The starting design is an 82-residue helical minibinder set against a GIY-YIG nuclease family protein from Nostocales. All structures and binding effects described here are computed, not measured.

Target sequence: MIKSGVIFVISNIGSIGRDIYRISMTKSSKPDEYVSVMTPVVPFPFDIHLKIFSEDAIDTLRLLHQRFYDKRVNIVNERREFFRLSLDEIYRTVEEISQQTGALTILKNERVPQAYEYRRIAAQKKQHSTSKDTDLEENQIA

Starting design: QEEDEEKLEYVIELVEDLMDIILYIFIKNGDPEDVKKIQELFKEPMNDKESVIKALRKLKRIFKDINPDAVDVFDKLLEALQ

Structure prediction before any mutation:
Amino acid sequence: MIKSGVIFVISNIGSIGRDIYRISMTKSSKPDEYVSVMTPVVPFPFDIHLKIFSEDAIDTLRLLHQRFYDKRVNIVNERREFFRLSLDEIYRTVEEISQQTGALTILKNERVPQAYEYRRIAAQKKQHSTSKDTDLEENQIA
Amino acid sequence: QEEDEEKLEYVIELVEDLMDIILYIFIKNGDPEDVKKIQELFKEPMNDKESVIKALRKLKRIFKDINPDAVDVFDKLLEALQ
């Protein structure tokens, strides 16, 4: 039985509001597709704050959900993986579990939450007009 | 056969994750008629191939008018059950 997997901490200010995070995991061989497959079912793309490899992802997720039990948005349905808390609290708890278990590897840690897809689109438009000017300056006497 | 059971388990888990996200978002922001349809899907057990296929087809119907790109996701999941 494969116990390893990737835990994702994601947010979506435009779709689900501020200070709400989904903490879930996948055992998929293509973990990078796990969040992207969800994009078409939401109004705005998710922001990924943490991507954590765990040698025992089921147990790691259980520990996180237990530590955040009182922060669950709807406690009637325990299958919901949404929690209202700060990102700092999440990072601190992940670090504590990492130190206690030694089984975690942080693959991605991004504290700049807001609208990742929006910011990429805006940067794309700026890059189109600015990058051409910058490239010309870099290549002017080659 | 063992590979088919692993694929079914994977698809069930992914569909449950998608339904959890969809339900949460639609309760906050969705059209009440769509919320009702999604809540009814959440009440049905999803423990065999037929029930998963039924859920995916209902999700396709709901999302056809909301976001056709979601239909592609559901179609890929249906293909994985083949």

The binder's helix 1 supplies most of the interface. Its L18, I21 and I22 cover a nonpolar patch formed by target M38, V41 and F46, while its D17 and D20 make salt bridges with target R22. Helices 3 and 4 and their connecting loop surround target P40 and V41. Each trial makes substitutions in the incumbent, the best binder so far, and they are kept only if the variant does better.

What happens with L18->V and Y24->E in helix 1, plus F74->L in helix 4?

The combination is computed to be unfavorable, and the variant cannot be placed reliably on the target. Binder L18 and F74 normally meet target V41, and binder Y24 lies among target I16, I20, V73 and F82. Smaller side chains and a charge in nonpolar surroundings could each contribute.

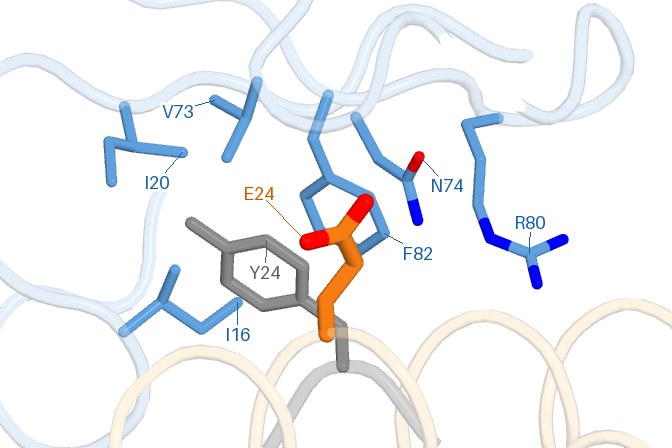
Y24->E near target I16, I20 and F82, with the old side chain gray, the new one orange and target residues blue. These views use one predicted model apiece and draw its polar contacts as dashes; only those that persist from model to model count as bonds in the text.

What does L18->A do alone?

It is predicted to weaken binding, leaving the binder's placement uncertain. Alanine probably cannot fill the space that leucine occupies against target M38 and V41.

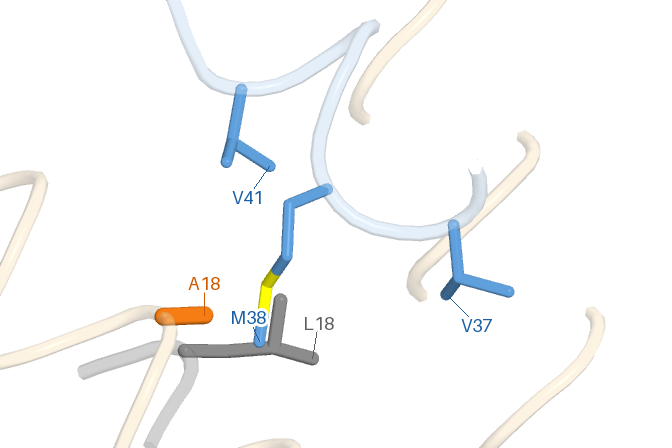
L18->A beside target V37, M38 and V41.

And L18->A together with E16->S in helix 1 and A70->E in helix 4?

This variant is far inferior by the score, with no dependable bound model. Besides shortening the leucine, it removes the acid paired with target R79 and puts a charge where alanine meets target P40. Either could add to the damage.

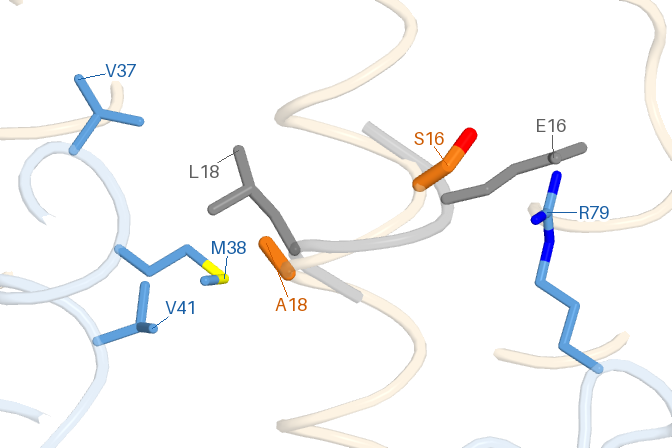
L18->A and E16->S with target M38, V41 and R79.

How does the binder's V73->L, in helix 4, fare?

It is computed to be favorable and joins the incumbent. Valine rests against target V37 and P40, whereas leucine only grazes them. Elsewhere, binder F42 gains contact with target R80, while binder E16 and I25 ease away from target R79 and I16, respectively. These shifts do not clearly explain the gain.

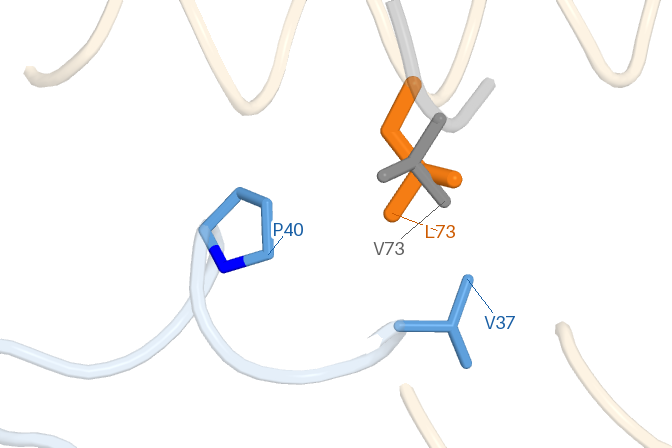
V73->L beside target V37 and P40.

What comes of E13->L, L23->D and I25->S, all in helix 1?

The modelled interface deteriorates sharply. Binder position 13 loses its faint contacts, position 23 leaves target R80, and position 25 trades contact with target V42 for a light brush against target S15 and P43. Lost nonpolar contact may matter, but no single cause is isolated.

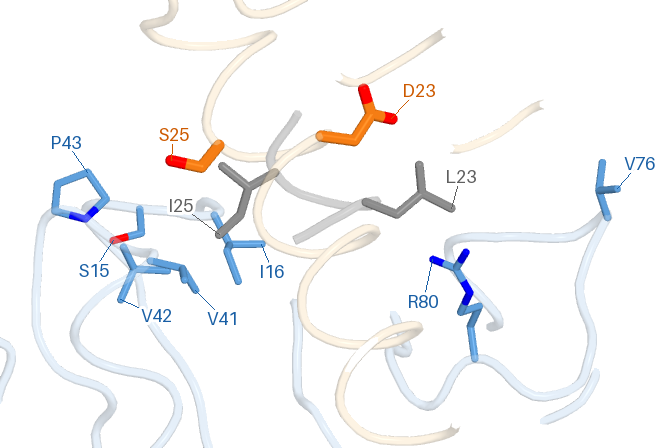
I25->S and L23->D with target S15, V42, P43 and R80.

What about N67->W, in the loop before helix 4?

It is predicted to weaken binding. Asparagine hydrogen-bonds to the backbone of target P40, while tryptophan merely skims that region, and binder F63 and A70 lose their contacts there. A small polar group seems to fit better than a bulky ring.

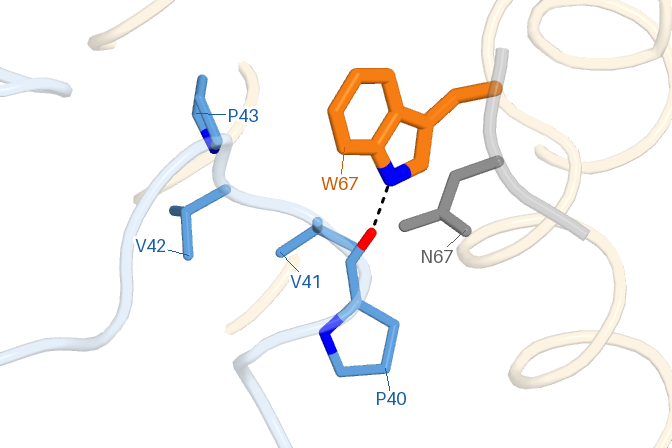
N67->W beside target P40, V41 and P43.

How does the design respond to Y10->A in helix 1 and F63->A in helix 3?

The pair is computed to be strongly unfavorable, and no trustworthy complex emerges. In the incumbent, binder Y10 just reaches target S28 and binder F63 leans on target V41. Removing both rings might also disturb the binder's own fold.

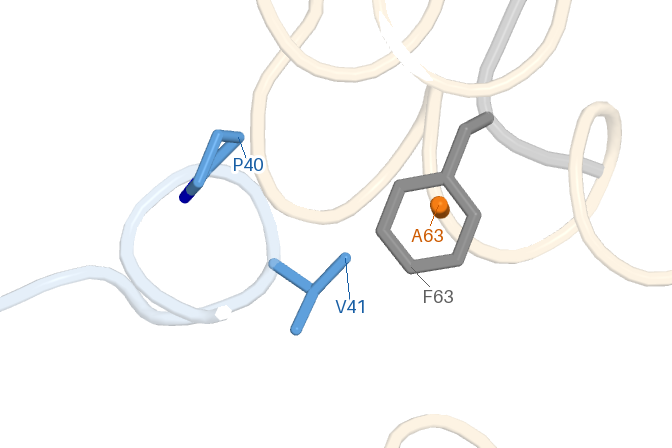
F63->A beside target P40 and V41.

What follows from E5->Q, L23->F and Y24->I in helix 1?

Predicted binding is about the same, so the incumbent stays. Binder position 5 remains out of contact, and position 23 moves from target R80 to target I75 and V76. Isoleucine keeps the tyrosine's contacts with target I16 and F82, suggesting that these need no aromatic partner.

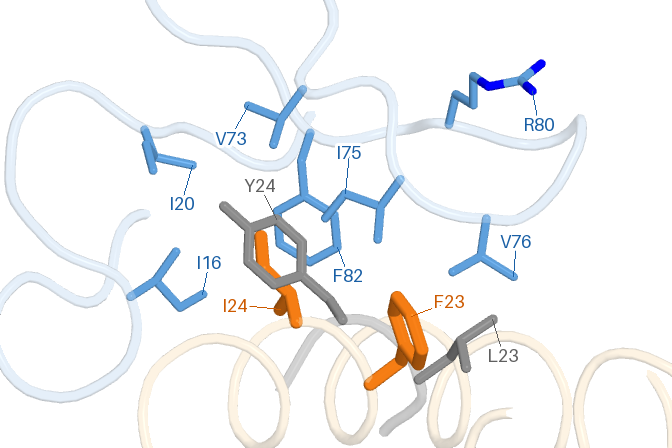
Y24->I and L23->F with target I16, I75, V76 and F82.

What if L23->A in helix 1 accompanies A70->P and F74->P in helix 4?

The set is predicted to weaken binding greatly, and the bound arrangement is unresolved. The original residues touch target R80, P40 and V41, respectively. Proline lacks the backbone hydrogen that helical bonding uses, so disruption of helix 4 is plausible.

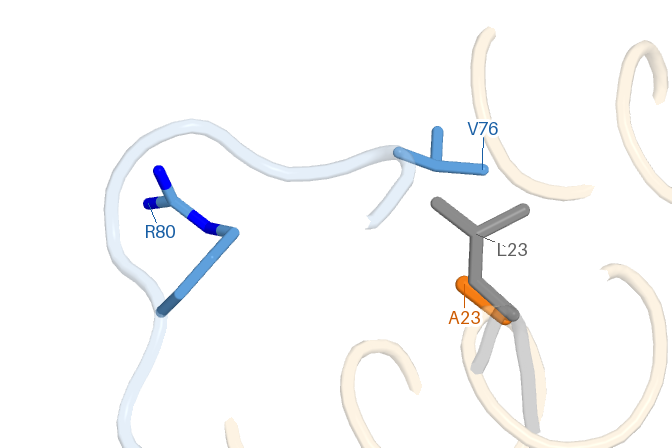
L23->A beside target V76 and R80.

Does Y24->V alone make a difference?

It is computed to be roughly neutral and is not kept. Valine retains target I16 and F82 as neighbors and exchanges target I20 and V73 for I75. A compact nonpolar side chain appears sufficient here.

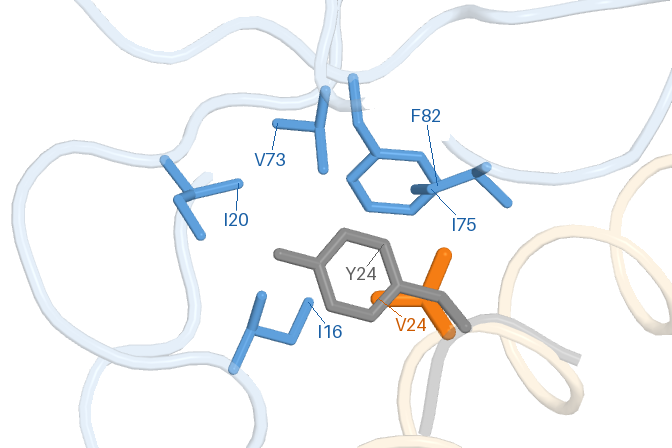
Y24->V among target I16, I20, I75 and F82.

How do E13->Q and I22->V in helix 1 combine with F63->W in helix 3?

The result is inferior by the score. Glutamine and tryptophan hydrogen-bond to the target backbone at M25 and V41, respectively. However, the shorter valine scarcely reaches target V41, and binder D20 loses a salt bridge with target R80. These losses may outweigh the new bonds.

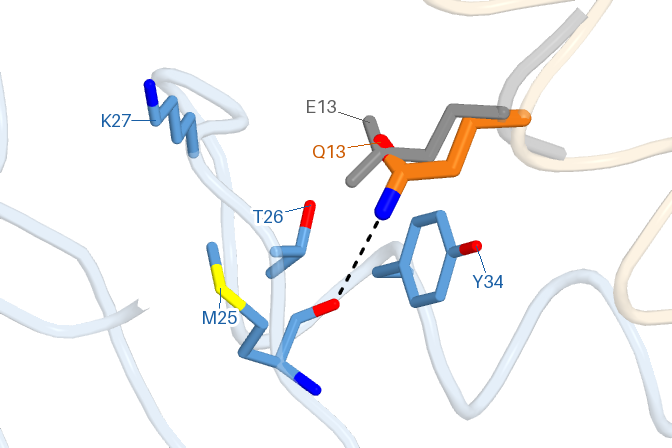
E13->Q near target M25, T26, K27 and Y34.

What is the effect of L18->D in helix 1?

It is computed to be highly unfavorable, with no reliable docking arrangement. Burying aspartate where leucine meets target M38 and V41 would strip water from a charge, which may explain why it fares worse than alanine.

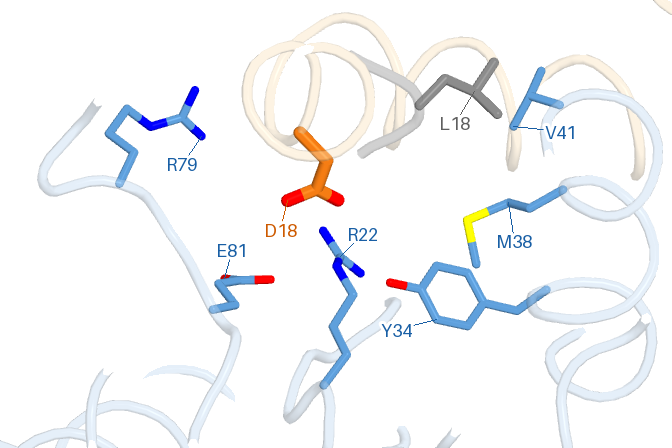
L18->D, overlaid on the earlier design's pose, near target M38 and V41.

Where do E13->K, Y24->V and K28->Y in helix 1 lead?

The modelled interface improves, and all three enter the incumbent. Binder K13 hydrogen-bonds to the backbone of target M25, and binder V24 stays against target I16 and F82. At position 28, a bond to the backbone of target I16 gives way to tyrosine lying against target I16 and I20 and hydrogen-bonding to target R84. Since Y24->V alone is neutral, the gain probably involves at least one of the other substitutions.

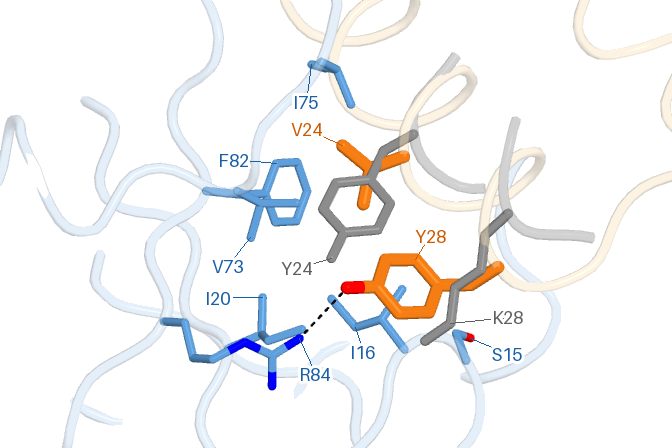
Y24->V and K28->Y with target I16, I20, F82 and R84.

How does D17->Y in helix 1 turn out?

It is predicted to weaken binding substantially. Tyrosine reaches target V37 and M38 and bonds to the backbone of target Y34, but it forfeits aspartate's salt bridge with target R22. That charge pair appears to be worth more than the added surface.

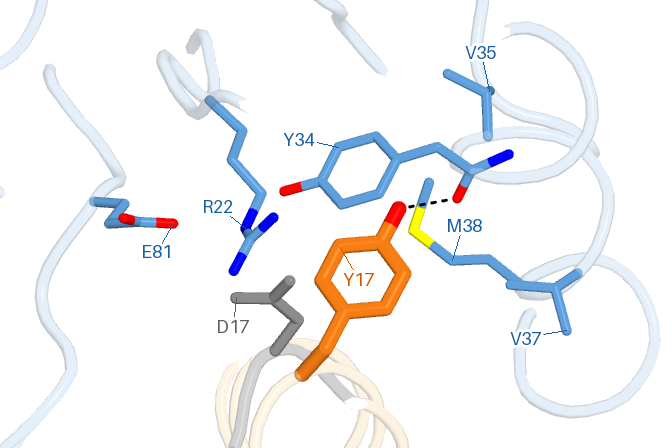
D17->Y among target R22, Y34, V37 and M38.

What does A70->G in helix 4 bring?

The modelled interface deteriorates markedly. Alanine's methyl group sits against target P40, which glycine hardly reaches, and binder I25, D69 and F74 also lose contacts. Glycine's flexibility may loosen the helix as well.

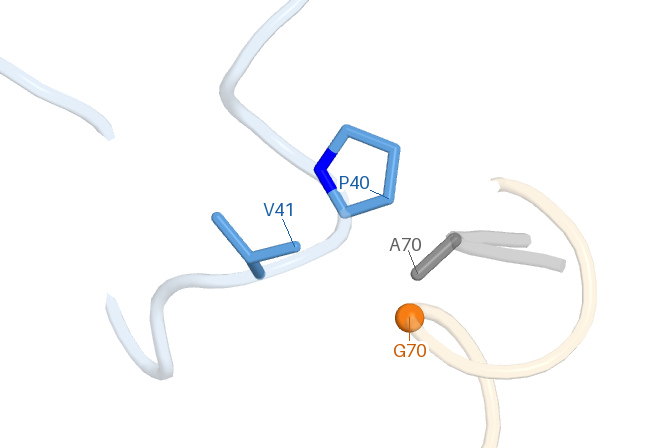
A70->G beside target P40 and V41.

And F63->N in helix 3?

The variant is about level by the score and is not adopted. Asparagine gives up the ring's contact with target V41, which therefore seems dispensable. Binder A70 and F74 lose contacts here too, hinting that glycine's penalty at position 70 involves more than those contacts.

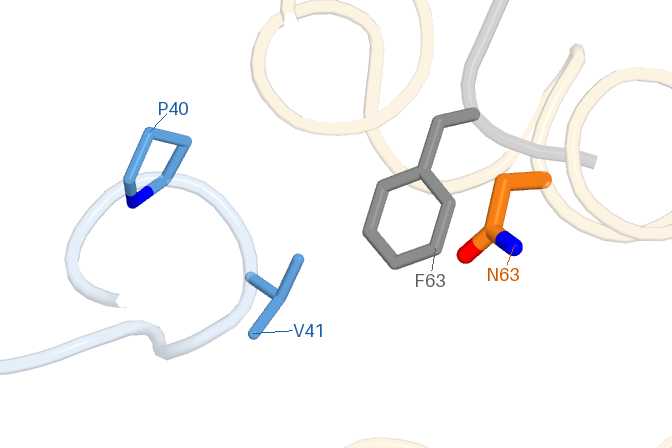
F63->N beside target P40 and V41.

What happens when V24->Y restores the starting residue in helix 1?

The reversal is computed to be unfavorable. Binder Y24 regains target I20 and V73, while binder Y28 loses target I20 and its hydrogen bond to target R84. The two tyrosines seem to compete for space, which would explain why valine is preferred only once Y28 is present.

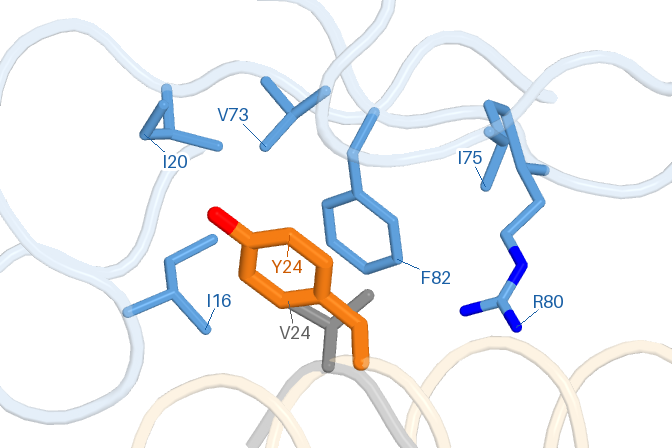
V24->Y among target I16, I20, V73 and F82.

How does I25->S in helix 1 fare with F42->E in helix 2?

The pair is predicted to strengthen binding and is kept. Serine exchanges nonpolar contact with target V42 and P43 for a hydrogen bond to the backbone of target S15. Binder position 42 leaves target N77 to form a salt bridge with target R79, which binder D20 now also engages. Neither substitution can take sole credit, and the earlier poor result with I25->S suggests that its companions matter.

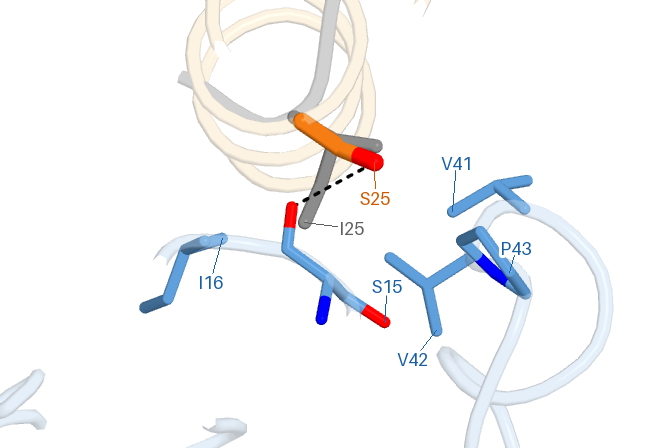
I25->S near target S15, I16, V42 and P43.

This variant is the best overall, far superior to the start by the score, with a confidently predicted interface. It carries E13->K, Y24->V, I25->S, K28->Y, F42->E and V73->L.

Final design: QEEDEEKLEYVIKLVEDLMDIILVSFIYNGDPEDVKKIQELEKEPMNDKESVIKALRKLKRIFKDINPDAVDLFDKLLEALQ

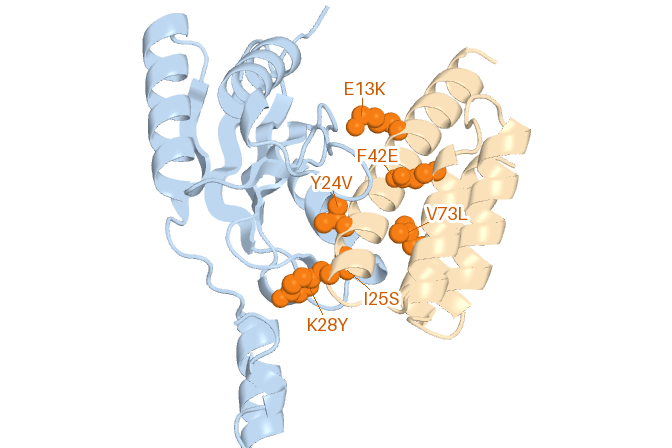
The final complex, with the target pale blue, the binder pale orange and side chains that differ from the start as orange spheres.

What, then, does this target want from a binder?

The predictions favor a nonpolar center, with binder L18, I21 and I22 covering target M38, V41 and F46. They also favor acids facing the target's arginines: binder D17 for R22, and binder D20 and E42 for R79. Near target S15 and I16, the preferred binder combination is a compact nonpolar V24, a hydrogen-bonding S25 and an aromatic Y28. Around target P40, they favor the binder's polar N67 and small A70, with leucine over valine at position 73, while position 63 tolerates losing its ring.

The modelled results argue against shrinking or charging binder L18, trading D17 or N67 for a large aromatic residue, pairing tyrosines at 24 and 28, and putting glycine at 70 or, probably, prolines in helix 4.